Substitutions in an antibody Fv modelled against an ATP synthase delta/epsilon domain protein

The target was an ATP synthase F1 complex delta/epsilon subunit N-terminal domain-containing protein from the Parcubacteria group, possibly represented by a single domain. Its binding site lay mainly on strands and partly on neighbouring loops. All structures and binding effects were predicted by computation, and none was measured.

Target sequence: MQRELKIVGNQTLTVIVRGRNVEYYNGKAKAVSSTNNKGVFDILPRHTHFISLIQNGITIHKTDASTQDIKFSNAILKVKDDIVEVYIGMERKK

Starting Fv: VH: EVTLKESGPALVKPTQTLTLTCTFSGFSLSTSGIGVGWIRQPPGKALEWLANIYYNDGKDYNPSLKNRLTISKDTSKNQVVLTMTNMDPVDTATYYCARLDMFDFDVWGQGTMVTVSS VL: DIQMTQSPSSLSASVGDRVTITCLASEDILDILAWYQQKPGKAPKLLIYAASNLQSGVPSRFSGSGSGTDYTLTISSLQPEDFATYYCQQGFGFPWTFGGGTKVEIK

Computed backbone of the complex, before any changes:
């Protein structure tokens, strides 16, 4: 089931996706969508500080109305001051 | 190879302002997600985080010291500067700068001992 | 502030022993936990990041485990060069905080 994401306003996020010593993405976006243990959620501009374990990747809703998916099993998502940072490679090892 | 080195006075008097410089090489503070932090360790005691500065000039300070600390960077010189006002003998410690990658410090300077006494 | 309680504060063990050091966080830190080794007169050295990931160049006898509030550093077979003090550190919330340290002495 796909949710329709309603993006309003002209404010943007800066989205950075990285692992240890590597950067996978750095760009502007209108929104980011992902999934945590509570379900699907969206990050819009003007969020307060927020940290979550996320799963199954993220969808970046770009300023040109296109989207980009970045796939991974698990990551740590951190939001502060319109900056969304996603850290891949934080998975627990056995 | 990544290195960091702390420089500054070994001795300060109470109430004086301490200025420490971290000079680093082998990485750029312009790289997304990278930062430099300052950590201190009183003799024989545990480590205490002081402040971070990030590639995008974001800053975080230990709230217990925030009115005393200022952190800044000069990307062109590969330097980070920490200023700590109103020094007291309890601030006697070894001061480290370290490269921040994500949520921790993966390369540390050798540290510089700062003694605060009258 | 998130408090990190390390135990034991010190221990003595023989070469070849399995050593376990624990770190208890006062709240869930989402596996955002690092372990450091510090030898006398030296800077700390990162061993483990994100609770369980071995830092490059660190011997495989070191491992990290745990989740939520309870975390463990294990040395599977203690070597003479492992004499050091070990610290945990959380990077989830500000201020970032360290445990009080565990001094490991080799018998």
């Amino acid at each position: 089931m796909q949710r329709e994401l309603k993006i309003v306003g002209n404010q943007t996020l800066t989205v950075i996706v990285r692992g240890r010593n590597v950067e996978y993405y750095n760009g502007k976006a209108k929104a980011v969508s992902s999934t945590n243990n509570k379900g699907v959620f969206d990050i819009l501009p003007r969020h307060t500080h927020f940290i979550s374990l996320i799963q199954n990747g993220i969808t970046i809703h770009k300023t040109d109305a296109s989207t980009q998916d970045i796939k991974f099993s698990n990551a740590i998502l951190k939001v502060k001051d319109d900056i969304v940072e996603v850290y891949i490679g934080m998975e627990r090892k056995k | 190879e990544v290195t960091l080195k702390e420089s500054g006075p070994a001795l300060v008097k109470p109430t004086q302002t301490l200025t420490l410089t971290c000079t680093f090489s082998g990485f750029s503070l312009s790289t997304s997600g990278i930062g430099v932090g300052w950590i201190r360790q009183p003799p024989g005691k545990a480590l205490e985080w002081l402040a971070n500065i990030y590639y995008n000039d974001g800053k975080d300070y230990n709230p217990s010291l925030k009115n005393r600390l200022t952190i800044s960077k000069d990307t062109s010189k590969n330097q980070v500067v920490l200023t700590m006002t109103n020094m007291d003998p309890v601030d006697t410690a070894t001061y480290y700068c370290a490269r921040l990658d994500m949520f921790d410090f993966d390369v540390w300077g050798q540290g510089t001992m700062v003694t605060v006494s009258s | 502030d998130i408090q990190m309680t390390q135990s034991p504060s010190s221990l003595s063990a023989s070469v070849g022993d399995r050593v376990t050091i624990t770190c208890l966080a006062s709240e869930d830190i989402l596996d955002i936990l690092a372990w450091y080794q510090q030898k006398p007169g030296k800077a700390p050295k990162l061993l483990i990041y994100a609770a369980s990931n071995l830092q490059s160049g660190v011997p495989s006898r070191f491992s990290g485990s745990g989740s939520g509030t309870d975390y463990t550093l294990t040395i599977s077979s203690l070597q003479p060069e492992d004499f050091a003090t070990y610290y945990c550190q959380q990077g989830f919330g500000f201020p970032w905080t360290f445990g009080g340290g565990t001094k490991v002495e080799i018998k």

Binder residues carry the prefix H: for the heavy chain or L: for the light chain, and target residues have no prefix. Numbering is sequential along each chain and follows no antibody scheme. Initially, the heavy chain met Ile16, Arg18, Arg20, Lys80 and Tyr87, among others, while the light chain covered Ile51 and Leu53, and both reached Ile76 and Met90. Each variant was made from, and compared with, the best design so far, called the working design.

H:M102Y was predicted to be strongly damaging. H:Met102, in CDR-H3, had packed against Arg20 and Tyr87, but the tyrosine variant could not be placed reliably on the target. A rigid aromatic ring probably fitted this space less well than flexible methionine.

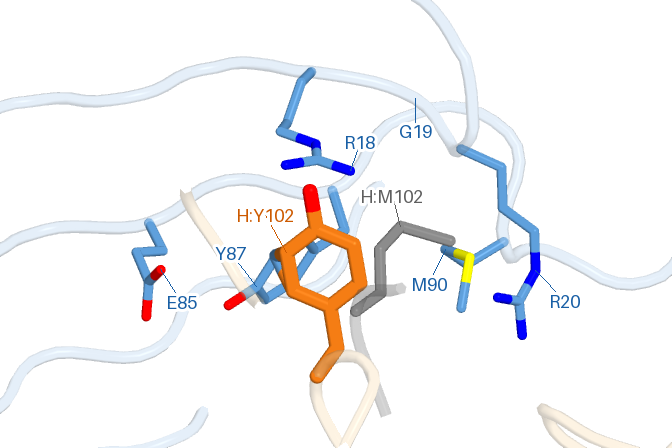
H:M102Y beside target Arg18, Arg20, Tyr87 and Met90, with the old side chain in gray, the new one in orange and target residues in blue. Only one of the repeated predictions is pictured each time, with dashes for its possible hydrogen bonds; only those that persist from model to model count as bonds in the text.

With L:S52K, predicted binding was reduced. The CDR-L2 serine had only grazed Arg92, and the variant gave no dependable model of the complex. Adding a positive charge near Arg92 and Lys93 may have caused repulsion.

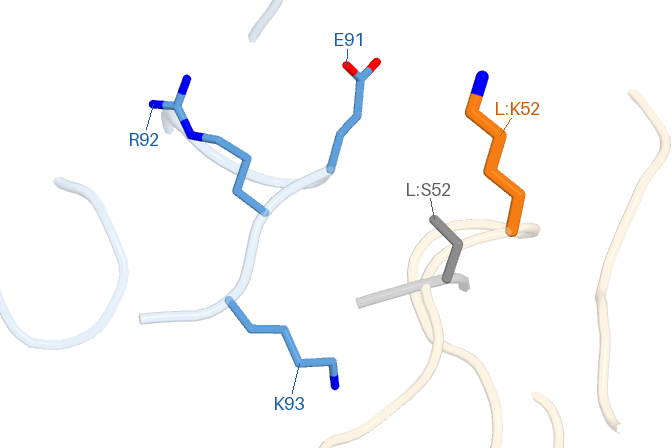
L:S52K with target Glu91, Arg92 and Lys93.

L:Q55E was computed to be unfavorable. L:Gln55, also in CDR-L2, had made marginal contact with Arg20, and the variant's position on the target was uncertain. A glutamate near an arginine might have been expected to help, so the contacts did not explain the result.

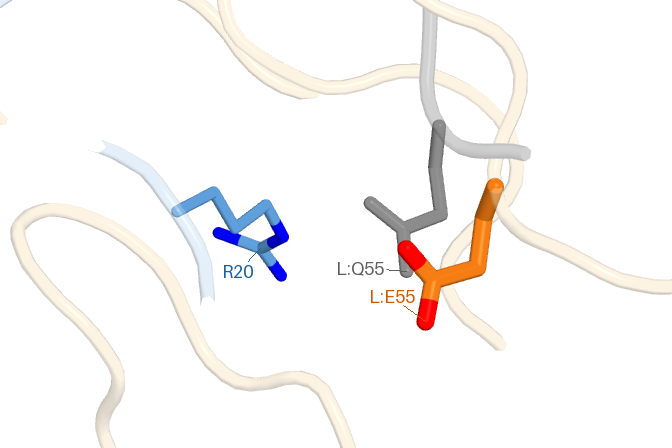
L:Q55E with target Arg20.

H:S32Y + L:S52D reduced predicted binding. In CDR-H1, H:Ser32 had rested against Ile16, hydrogen bonded to Glu23 and Asn26, and made a backbone hydrogen bond to Arg18, whereas L:Ser52 only brushed Arg92. No reliable complex emerged. Tyrosine may have crowded the polar contacts of H:Ser32, but the effects of the two substitutions could not be separated.

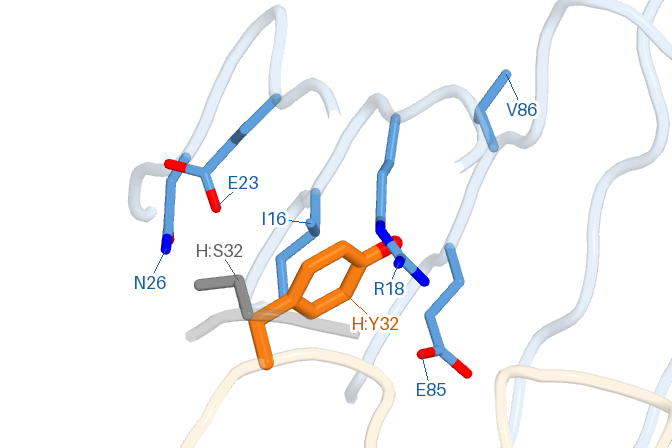
H:S32Y with target Ile16, Arg18, Glu23 and Asn26.

The pair H:S32K + L:S52D was predicted to be damaging. It replaced the same serines and again left the binding geometry unresolved. Lysine could in principle have paired with Glu23, but it may have been too long for the site, and the light-chain aspartate could also have contributed.

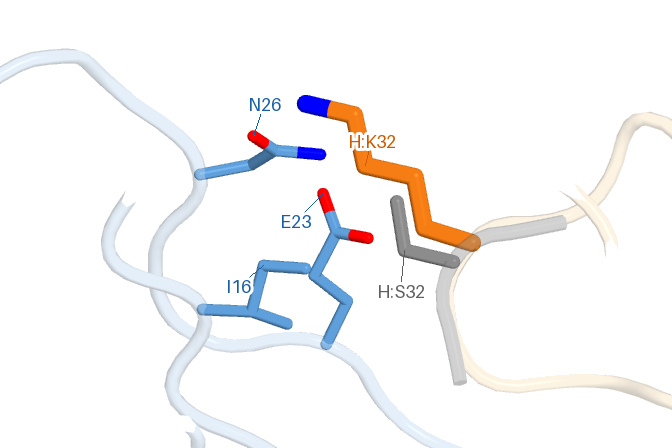
H:S32K overlaid on the earlier design's pose, with target Ile16, Glu23 and Asn26.

Predicted binding was greatly reduced by H:D60I. The CDR-H2 aspartate had formed a salt bridge with Lys80, and the variant had no dependable placement. Isoleucine cannot balance a lysine's charge, so loss of this pairing was the likely cause.

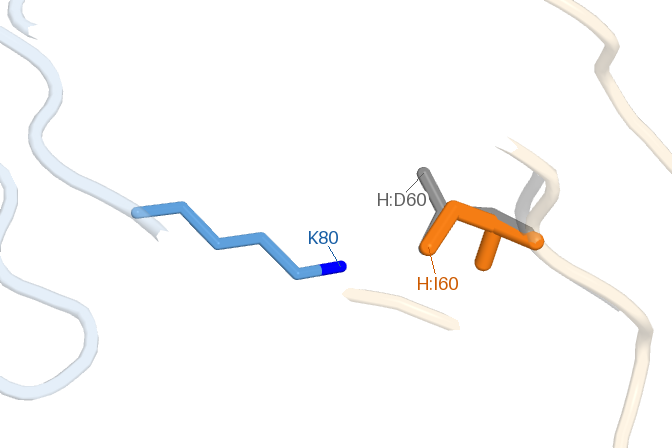
H:D60I overlaid on the earlier design's pose, with target Lys80.

H:S32I, made alone, was computed to be unfavorable. It removed the hydroxyl near Glu23 and Asn26, and new contacts could not be assigned with confidence. All three replacements tried here were larger than serine, consistent with a preference for a small polar residue, although only this variant isolated the position.

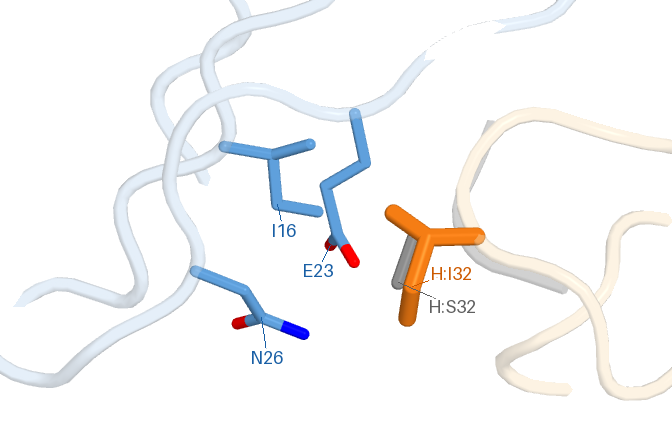
H:S32I with target Ile16, Glu23 and Asn26.

H:D104H was predicted to be severely damaging. H:Asp104 had linked CDR-H3 to Arg20 through a salt bridge, and the histidine variant yielded no trustworthy complex. The larger, mostly neutral ring presumably could not stand in for the carboxylate.

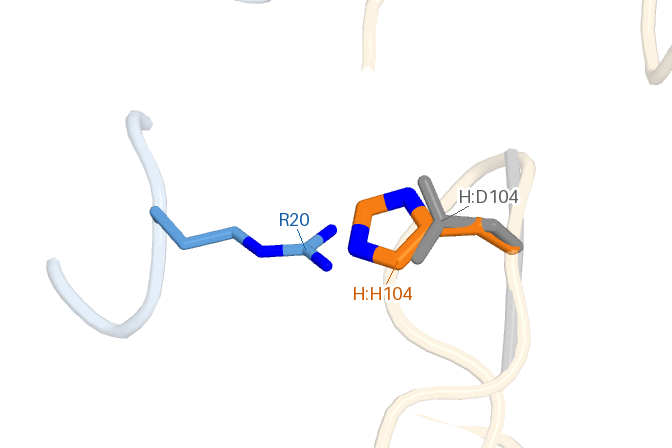
H:D104H overlaid on the earlier design's pose, with target Arg20.

After H:D101E, predicted binding was essentially unchanged. Glutamate preserved this CDR-H3 position's salt bridge with Arg18, along with its backbone hydrogen bond and packing with Arg20, and added a hydrogen bond to the backbone of Asn21. Keeping the charge probably made the extra length acceptable. With no clear gain, the starting Fv remained the working design.

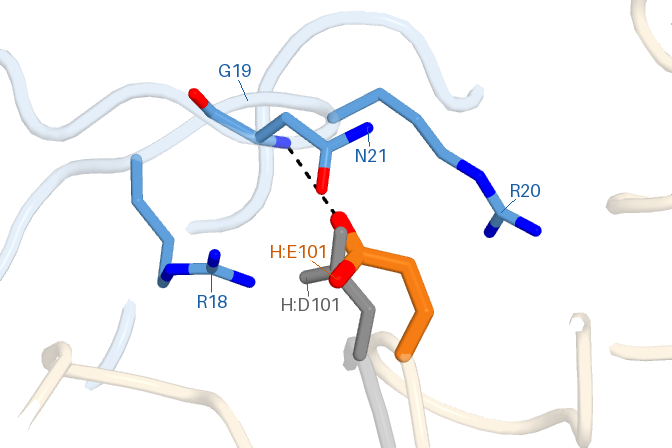
H:D101E with target Arg18, Gly19, Arg20 and Asn21.

H:M102D was computed to be highly unfavorable. Methionine's packing against Arg20 and Tyr87 gave way to an uncertain arrangement, even though aspartate offered a charge complementary to the nearby arginines. Together with the tyrosine result, this suggested a need for a flexible, nonpolar side chain.

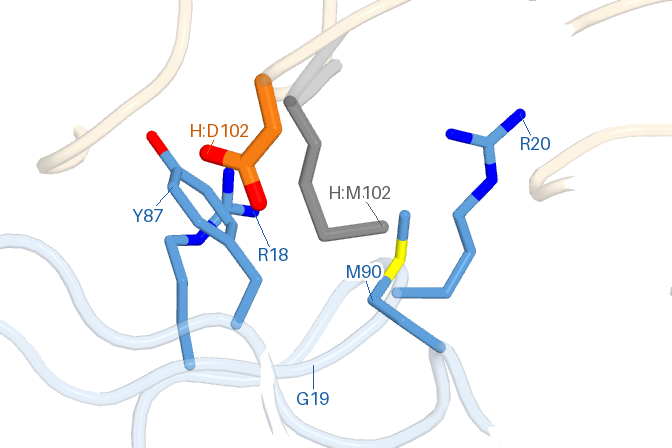
H:M102D overlaid on the earlier design's pose, with target Arg18, Arg20, Tyr87 and Met90.

With L:D31I, predicted binding was improved, and the variant became the working design. The CDR-L1 aspartate had made no consistent target contact, whereas isoleucine packed against Leu53 and Ile76. H:Phe103 also gained contact with Lys78. A branched hydrocarbon probably suited this hydrophobic strand surface better than a carboxylate, which is costly to remove from water.

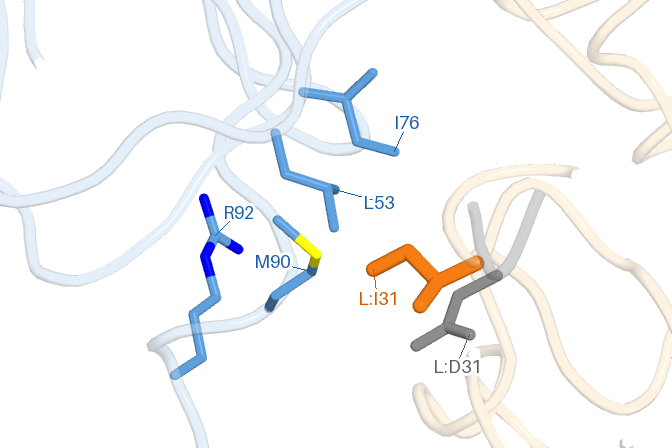
L:D31I with target Leu53, Ile76, Met90 and Arg92.

H:G33V was predicted to be advantageous and was carried forward alongside L:D31I. In the preceding working design, this CDR-H1 glycine had only skimmed Arg18 and Glu85. Valine packed against both and against Ile16, while L:Leu30 regained contact with Leu53. The added side chain appeared to fill space that glycine had left open, plausibly using the nonpolar stems of the charged residues.

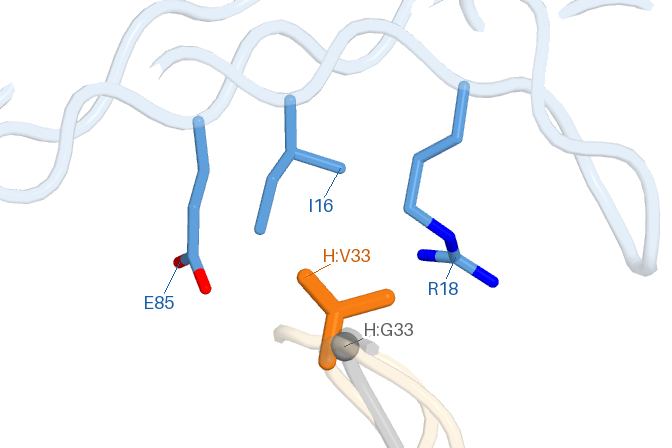
H:G33V with target Ile16, Arg18 and Glu85.

H:Y55R reduced predicted binding and was not retained. The CDR-H2 tyrosine had lightly touched Ile16 and Glu85, while arginine made no persistent contact, despite the possibility of pairing with Glu85. The aromatic ring may have contributed modest packing or supported the loop's shape.

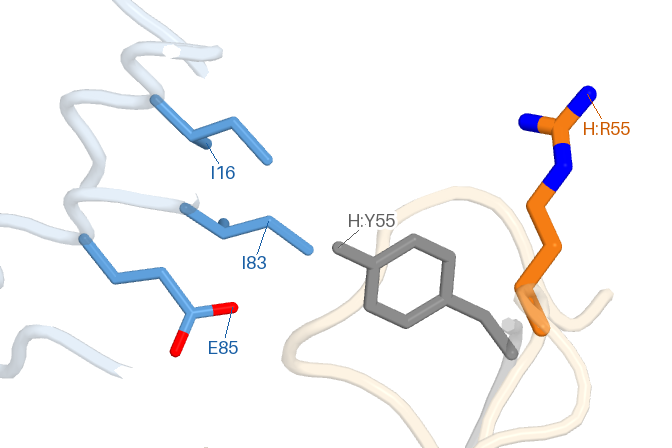
H:Y55R with target Ile16, Ile83 and Glu85.

For H:D104T, predicted binding was sharply reduced, and the working design kept its aspartate. Threonine removed the charge that had paired with Arg20, and the complex could no longer be modelled with confidence. Since histidine had fared similarly, the missing negative charge was a likelier explanation than side-chain size.

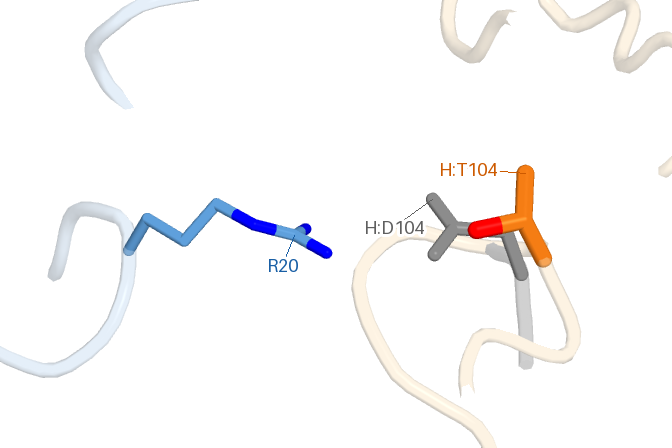
H:D104T overlaid on the earlier design's pose, with target Arg20.

H:G35S + L:L33V was computed to be favorable, and both substitutions entered the working design. Neither position, in CDR-H1 and CDR-L1 respectively, made sustained target contact before or after. Elsewhere, H:Ile34 gained packing against Asn21, H:Arg99 hydrogen bonded to that residue, and H:Asp101 gained a hydrogen bond to its backbone while losing the backbone hydrogen bond to Arg20. This suggested an indirect adjustment of the loops, which could not be credited to either substitution alone.

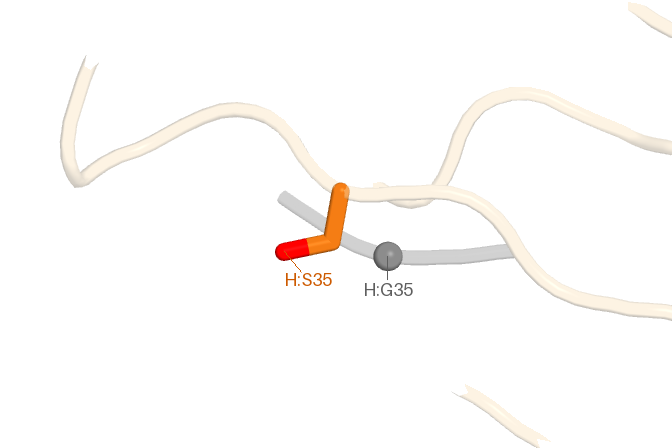
H:G35S, with no target residue close enough to be drawn.

The best design overall carried H:G33V + H:G35S + L:D31I + L:L33V. Its predicted binding was greatly improved over the starting Fv, and its interface was modelled with moderate confidence.

Final Fv: VH: EVTLKESGPALVKPTQTLTLTCTFSGFSLSTSVISVGWIRQPPGKALEWLANIYYNDGKDYNPSLKNRLTISKDTSKNQVVLTMTNMDPVDTATYYCARLDMFDFDVWGQGTMVTVSS VL: DIQMTQSPSSLSASVGDRVTITCLASEDILIIVAWYQQKPGKAPKLLIYAASNLQSGVPSRFSGSGSGTDYTLTISSLQPEDFATYYCQQGFGFPWTFGGGTKVEIK

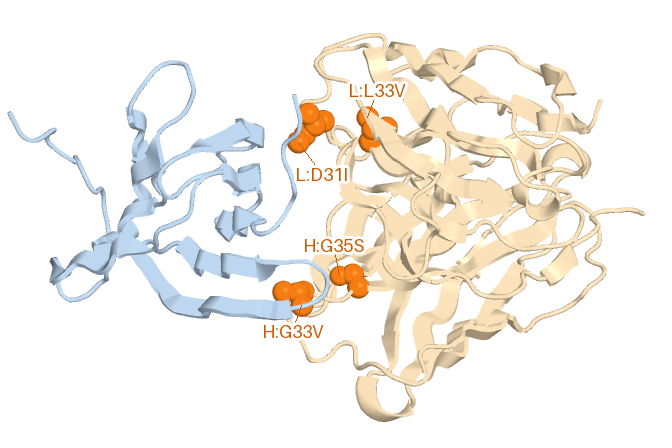
The whole final complex, with the target in pale blue, the binder in pale orange and side chains that differ from the start as orange spheres.

Taken together, the predictions favored acidic side chains facing the target's basic residues: H:Asp60 at Lys80, H:Asp104 at Arg20, and H:Asp101 at Arg18 and Arg20, where glutamate was also tolerated in the starting Fv. They favored nonpolar packing alongside these salt bridges, with flexible H:Met102 against Tyr87, L:Ile31 against Leu53 and Ile76, and compact H:Val33, which finally lay against Arg18 and Asn21 through Glu23. H:Phe103, L:Leu30, L:Ile32 and L:Phe92 also covered the hydrophobic surface around Ile51 and Ile76, although they were never varied. A small hydroxyl side chain was preferred at H:Ser32, and H:Ser35 with L:Val33 was favored as a pair, accompanied by new heavy-chain contacts with Asn21.

The predictions argued against neutralizing H:Asp60 or H:Asp104, replacing H:Met102 with an aromatic or acidic residue, and enlarging H:Ser32. They also disfavored the charges introduced singly at the lightly contacting L:Ser52, L:Gln55 and H:Tyr55, even where an opposite charge lay nearby on the target.